The target is a Sel1 repeat-containing protein from Chlorobiaceae, or possibly one domain of it. Its site combines a largely nonpolar patch of helix and loop with an acidic stretch of surface.

Target sequence: MMKKSVTFFFCLMLFFGTAIADSREKIEETQLKAEQGNAQAQNKLGVFYEIGLGINQDDREAVKWYRLAAEQGYAEAQFNLGEMYEEGRGVQQDKPTAKAWYREACKNGWECGCKKLKLMDDDDCG

The starting binder, a 66-residue minibinder: SSEALRSPFYQLVAAKIRELLTRMIENNASPKRRRRTMRHAGKLIRLFDLPEQREALRALVRREAA

Structure prediction before any mutation:
Amino acid sequence: MMKKSVTFFFCLMLFFGTAIADSREKIEETQLKAEQGNAQAQNKLGVFYEIGLGINQDDREAVKWYRLAAEQGYAEAQFNLGEMYEEGRGVQQDKPTAKAWYREACKNGWECGCKKLKLMDDDDCG
Amino acid sequence: SSEALRSPFYQLVAAKIRELLTRMIENNASPKRRRRTMRHAGKLIRLFDLPEQREALRALVRREAA
């Protein structure tokens, strides 16, 4: 009885350990691409820092990476950066700056940016 | 895709989404925090194209509305 429980626990521990190692590898890959200037990877890395997925949550780091992608015209990062300014996360709250980023996101095809401009509400965009 | 569902990394992402939504519901979070949590879950689902987690999120939203 105990042997079956221990075997199940070991299998679970091995699966969890593999998932953690795989997560670190995927995050490291994203970090390398982000450092090379890939805007999509920079946006992804911003999300990892904002949520704390596989790395310590850090809003200031999230803003830094979102800004790099946003300045390249990556619409999702422009929207994410706008949200950080609107809520004052990782940067001092600045709603005019948030509006400017939402407008850039809208201009670059991110529909939630257009919606934010129209209402300036906390809509569920994505 | 079934291959994405077998990846240990995508299993961790799915687990994180479930954790976020569960904490939001169980802790009766403020409206502002609930919207932020829903946005975070949505970002992960979109970023990693997680169709089964998307359906789980839809089911959770329907249950909240009831």

Two binder helices face the site. The first lies along target A19 to K26 and reaches I51 and L53, while the second crosses target V47 and I51 toward E76, E83 and E87. Every structure and outcome here is computed, and none has been checked by experiment. Each design edits the reference, the best binder so far, and is compared with it.

What happens with K to L at position 16, R to Q at 46 and F to R at 48? K16 lies against target I51 and L53, R46 meets target E76, W110 and G126, and the binder's F48 touches the target's F48.

Prediction: Computed binding goes down sharply, and no reliable pose emerges. Losing a salt bridge and an aromatic contact together may be responsible, but the edits cannot be separated.

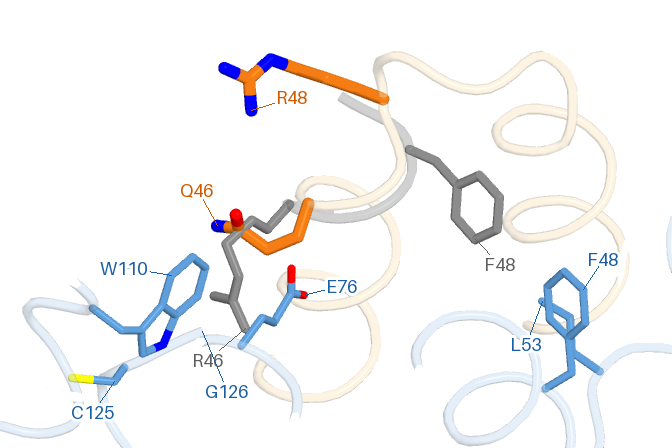
R to Q at 46 and F to R at 48 near target F48, E76 and W110, with old side chains gray, new ones orange and target residues blue. Throughout, dashed lines are the polar contacts of just the one model drawn; the text follows the consensus of the predictions, so the two can differ.

How about F to N at position 9, H to A at 40 and K to Y at 43? F9 touches target D22, S23 and K26. H40 hydrogen-bonds to target E50, and K43 forms salt bridges with target E50 and E83.

Prediction: Computed binding goes down. The binder cannot be placed with confidence, so no contacts explain the loss.

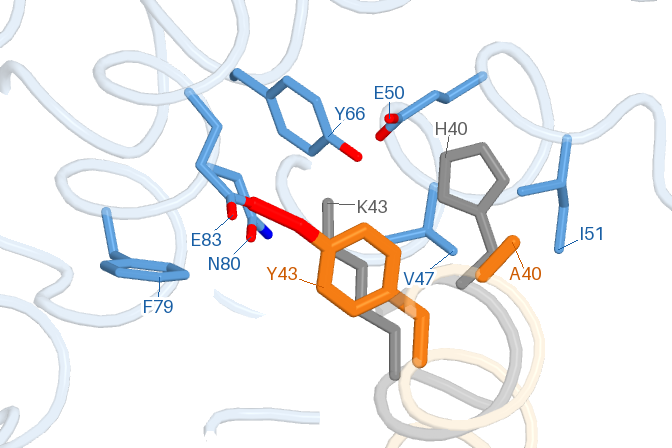
K to Y at 43 and H to A at 40, with target V47, E50, I51 and E83.

What of L to K at position 44, R to N at 46 and L to N at 47? The leucines cover target I51, K44 and V47, and R46 pairs with target E76.

Prediction: Down goes computed binding, again without a dependable pose. Polar replacements probably cover this greasy patch poorly, though the lost salt bridge could also matter.

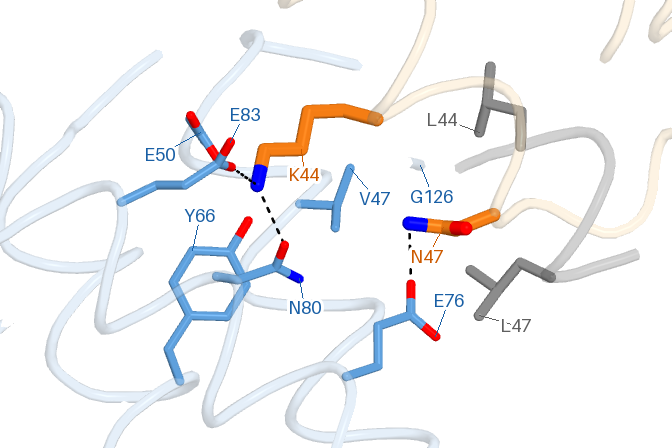
L to N at 47 and L to K at 44, with target V47, E50 and E76.

What follows from F to W at position 9, L to I at 12 and V to F at 13? On the target, F9 sits against S23 and K26, L12 touches A19, and V13 grazes L53.

Prediction: Computed binding goes up by a wide margin, making this the reference. W9 extends to target I27 and F48, I12 meets target S23, and F13 rests on target L53. Broader nonpolar coverage is a plausible cause, with no single edit isolated.

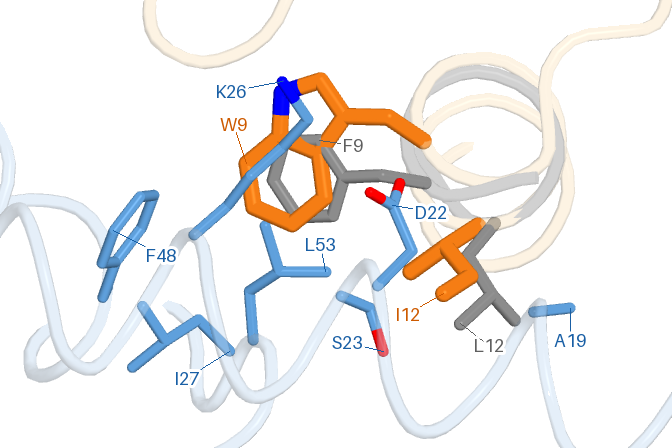
F to W at 9 and L to I at 12, with target S23, K26, I27 and F48.

What does H to F at position 40 do alone? H40 hydrogen-bonds to target E50 and leans on target I51.

Prediction: There is a large drop in computed binding. F40 only brushes target E50, and binder K16 loses target I51 and G52. In this setting, the ring seems to give up a hydrogen bond without gaining useful packing.

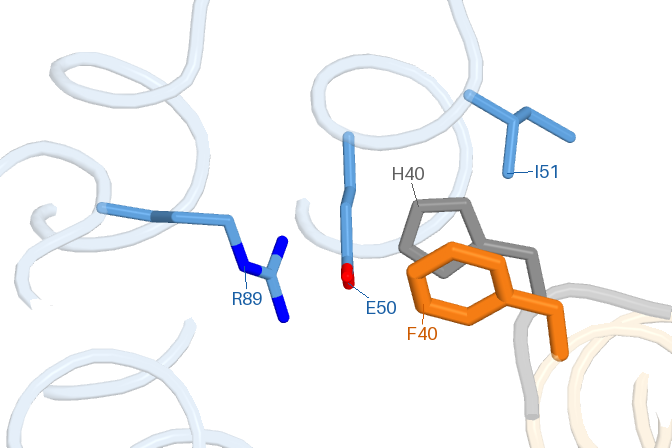
H to F at 40, with target E50, I51 and R89.

And W to F at position 9, I to K at 25 and L to N at 50? W9 spans target S23, K26, I27 and F48, while the other two make no lasting target contact.

Prediction: Computed binding holds level, and the reference stays. F9 keeps only target K26, but binder F13 picks up target F48, perhaps compensating. K25 and N50 stay off the interface.

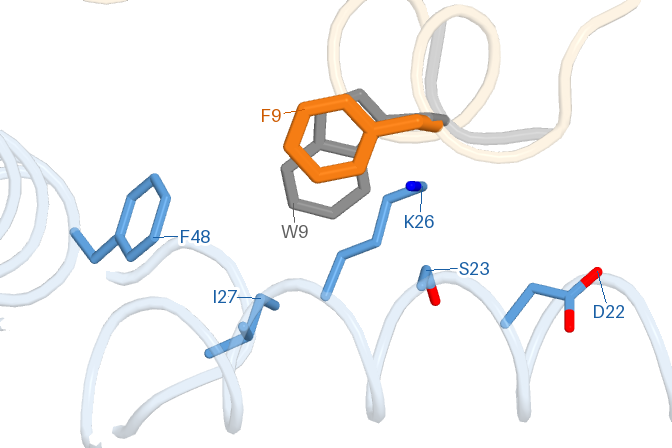
W to F at 9, with target S23, K26, I27 and F48.

Where do L to Q at position 20, R to H at 35 and L to Y at 44 lead? L20 skims target I51, L44 rests on it, and R35 pairs with target D123.

Prediction: Computed binding goes far down. Y44 still meets target I51, but Q20 and binder K16 lose it, and H35 makes no salt bridge. Weaker packing and lost charge pairing may both contribute.

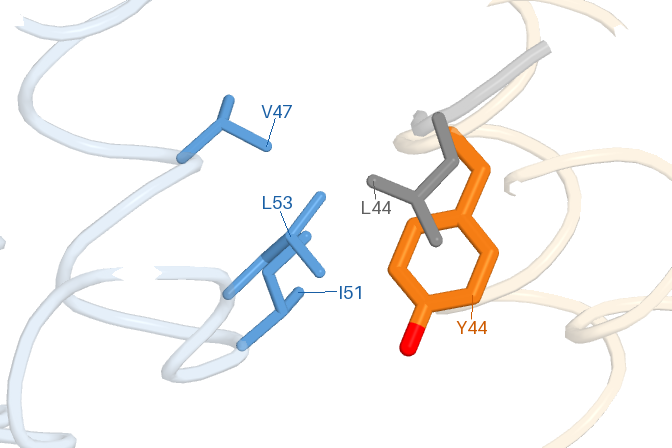
L to Y at 44, with target V47, I51 and L53.

Does I to L at position 12, a change of branching alone, matter? I12 touches target S23.

Prediction: Computed binding goes up, and L12 is carried forward. It moves onto target L53, which binder L44 now touches too. Leucine's shape apparently helps both helices close around that nonpolar side chain.

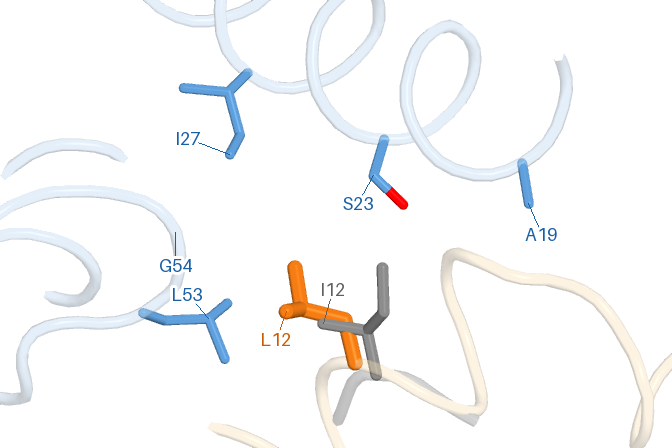
I to L at 12, with target A19, S23 and L53.

What comes of F to V at position 13, E to R at 26 and H to F at 40? F13 lies on target L53, E26 is off the interface, and H40 contacts target E50 and I51.

Prediction: Up goes computed binding, and all three edits enter the reference. V13 keeps target L53, binder W9 gains it, F40 settles on target E50 and I51, and R26 makes no steady contact. Since F40 alone was costly earlier, its effect seems to depend on its neighbours. Perhaps the smaller V13 lets the helices seat differently.

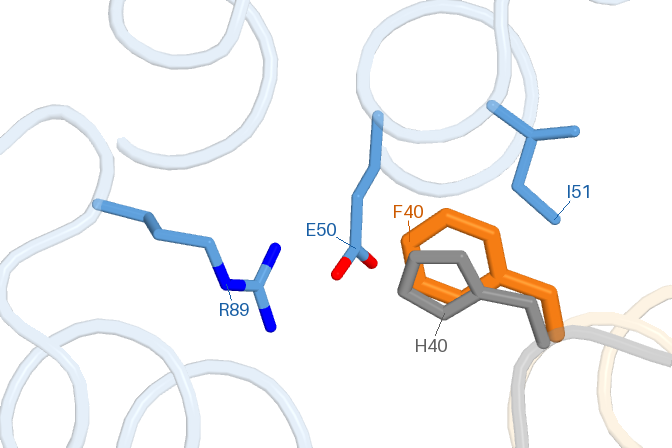
H to F at 40, shown beside target E50, I51 and R89.

What about L to A at position 12, K to M at 16 and F to Q at 40? L12 and K16 touch target L53, K16 also meets target I51 and hydrogen-bonds to the G52 backbone, and F40 covers target E50 and I51.

Prediction: Computed binding barely moves, so the edits are dropped. A12 makes only faint contact, but M16 preserves the nonpolar packing and Q40 hydrogen-bonds to target E50. Gains and losses may cancel.

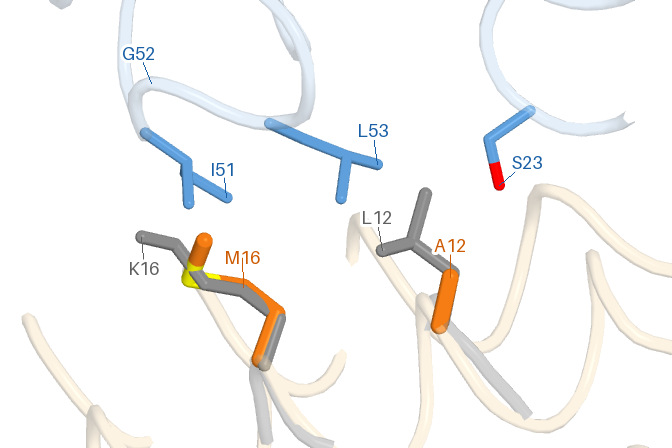
K to M at 16 and L to A at 12, with target I51, G52 and L53.

How does the binder take E to P at position 3, W to F at 9 and F to D at 40? E3 is away from the target, W9 stretches from target S23 to L53, and F40 lies on target E50 and I51.

Prediction: No real change appears in computed binding. F9 retains target K26, F48 and L53, and P3 stays clear. D40 touches target I51 but puts negative charge beside E50, and the contacts do not explain why that is tolerated.

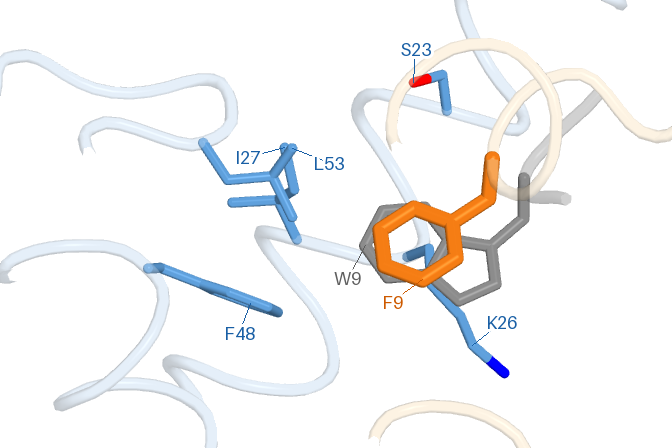
W to F at 9, with target K26, F48 and L53.

What does W to F at position 9 do by itself? W9 touches target S23, K26, I27, F48 and L53.

Prediction: Computed binding stays about the same, and W9 remains. F9 gives up target S23 and I27 while holding the rest, suggesting that the smaller ring covers what matters.

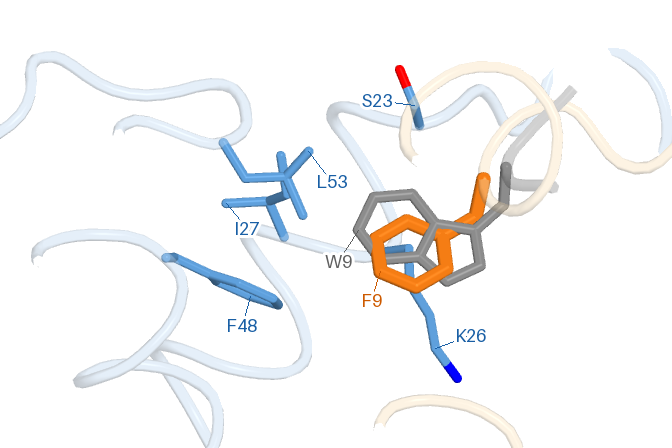
W to F at 9 alone, with target S23, K26, I27, F48 and L53.

What about L to I at position 12 in this reference? L12 rests on target L53.

Prediction: Computed binding is essentially unchanged, and L12 stays. I12 returns to target S23, and binder V13 loses target L53. Leucine's earlier advantage may have faded because W9 now covers L53 too.

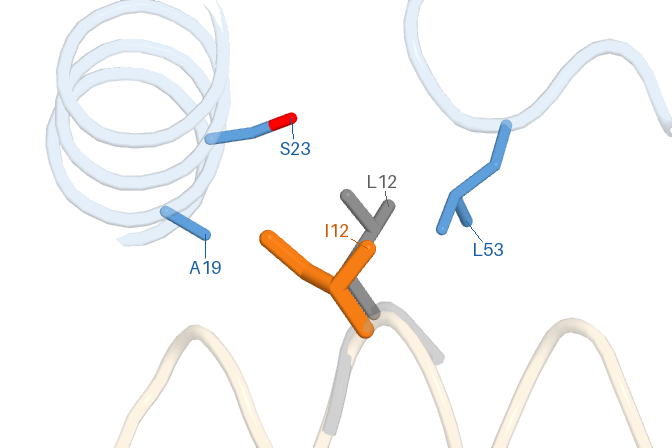
L to I at 12, with target A19, S23 and L53.

What results from P to L at position 8, M to L at 38 and K to I at 43? P8 touches target A19 and D22, M38 grazes target G126, and K43 crosses target V47 to pair with E50 and E83.

Prediction: Computed binding goes down steeply, and the pose shifts. L8 keeps target A19, L38 loses contact, I43 meets target E76, and binder W9 and V13 leave target L53. The lost salt bridges may have helped hold the binder in place.

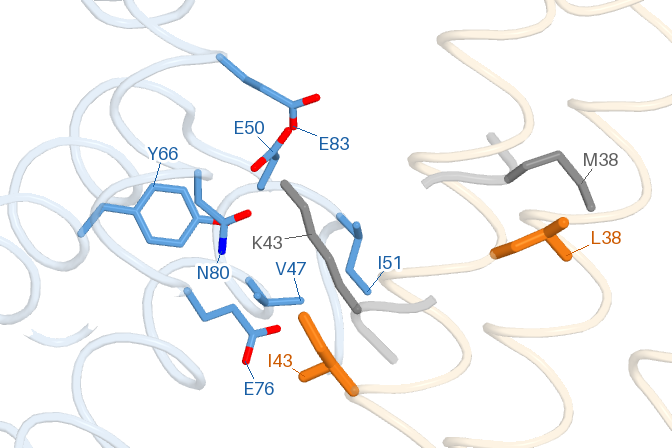
K to I at 43 and M to L at 38, with target V47, E50, E76 and E83.

And P to T at position 8, R to M at 36 and K to V at 43? P8 meets target A19 and D22, R36 sits near the like-charged target R89, and K43 pairs with target E50 and E83.

Prediction: The fall in computed binding is large. T8 keeps target A19, M36 hardly reaches the target, and V43 touches only target V47. Binder R39 also loses target E87, so lost salt bridges probably outweigh any relief from repulsion.

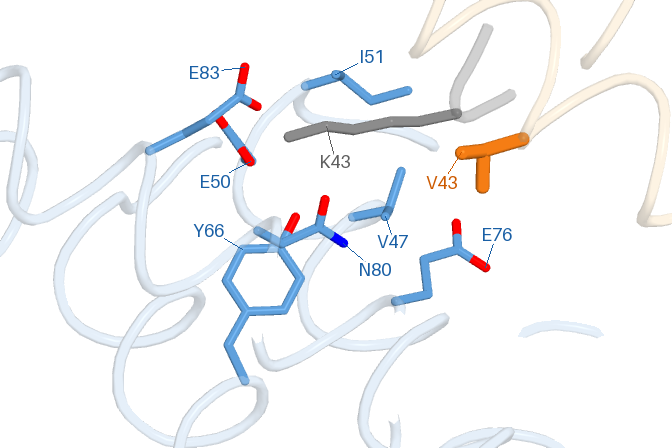
K to V at 43, with target V47, E50 and E83.

How do P to S at position 8, F to M at 40 and K to A at 43 fare? P8 touches target A19 and D22, F40 covers target E50 and I51, and K43 reaches target E50 and E83.

Prediction: Computed binding goes down. S8 hydrogen-bonds to target D22 and M40 keeps the packing, but A43 retains only target V47. A short, uncharged side chain at 43 is again a suspect, although position 8 has changed alongside it each time.

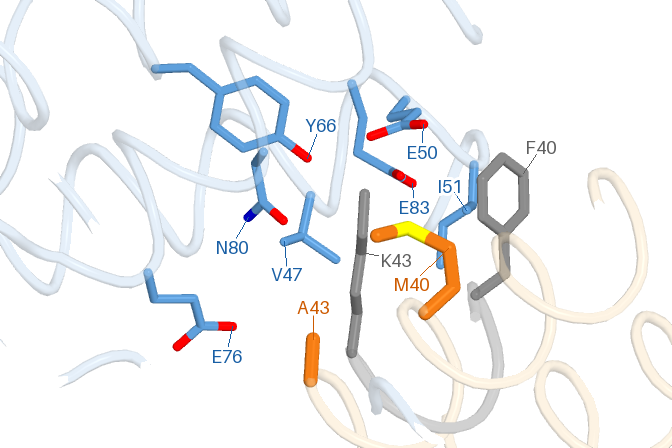
K to A at 43 and F to M at 40, with target V47, E50, I51 and E83.

What is the effect of V to K at position 13? V13 sits against target L53.

Prediction: This lone edit sends computed binding far down. K13 still touches target L53, but binder W9 loses it and binder K16 loses target I51. A long, charged side chain probably disrupts this nonpolar cluster.

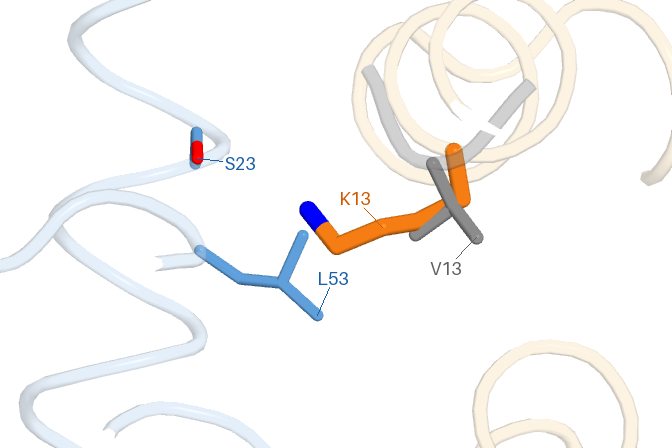
V to K at 13, with target S23 and L53.

What happens with R to Y at position 35, K to D at 43 and L to Y at 44? R35 pairs with target D123, K43 with target E50 and E83, and L44 rests on target I51.

Prediction: Computed binding goes down heavily, leaving no trustworthy pose. D43 would face acidic residues that likely repel it, though the other edits may share the cost.

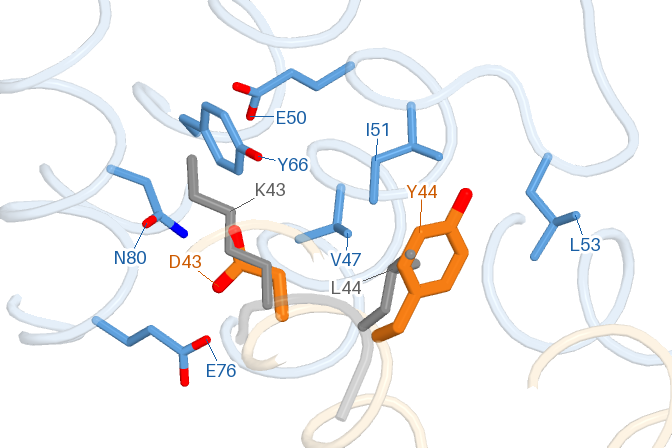
K to D at 43 and L to Y at 44, with target V47, E50 and I51.

What does K to Y at position 43 do on its own? K43 lies across target V47 and pairs with target E50 and E83.

Prediction: Computed binding comes out about even, and the reference stands. The pose shifts, with Y43 against target K44, V47 and E76, while binder R39 and R46 lose their salt bridges to target E87 and E76. Broad ring packing appears to make up for lost charge pairing, so lysine is not indispensable.

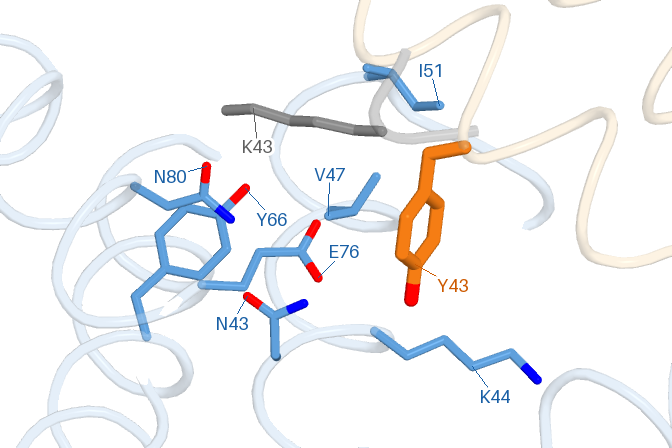
K to Y at 43, with target K44, V47 and E76.

The best design overall carries W9, R26 and F40, with L12 and V13 back as they began. Its predicted binding is far above the start's, and its modelled interface is confident.

Final sequence: SSEALRSPWYQLVAAKIRELLTRMIRNNASPKRRRRTMRFAGKLIRLFDLPEQREALRALVRREAA

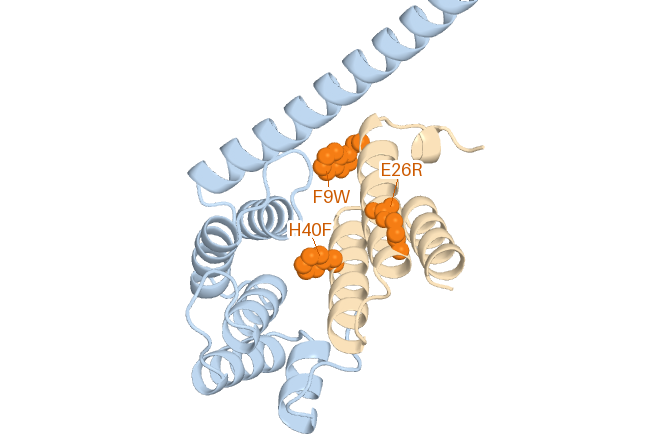
The final complex, with the target pale blue, the binder pale orange and side chains that differ from the start as orange spheres.

What does this target want from a binder? The predictions favor nonpolar coverage of target F48, I51 and L53: an aromatic W or F at binder position 9, leucine at 12 by a margin that depends on context, and an uncharged residue such as valine at 13. K16, L44 and L47 complete that patch, though their roles were never isolated. Position 40 accepts several side chains, depending on its surroundings.

Toward the target's acidic surface, the predictions favor keeping binder R35, R39, K43 and R46, with tyrosine at 43 an alternative in a shifted pose. They argue most directly against lysine at 13. On the weaker evidence of combined edits, they also disfavor aliphatic or acidic residues at 43, replacing the leucines at 44 and 47, and removing the arginines at 35 and 46.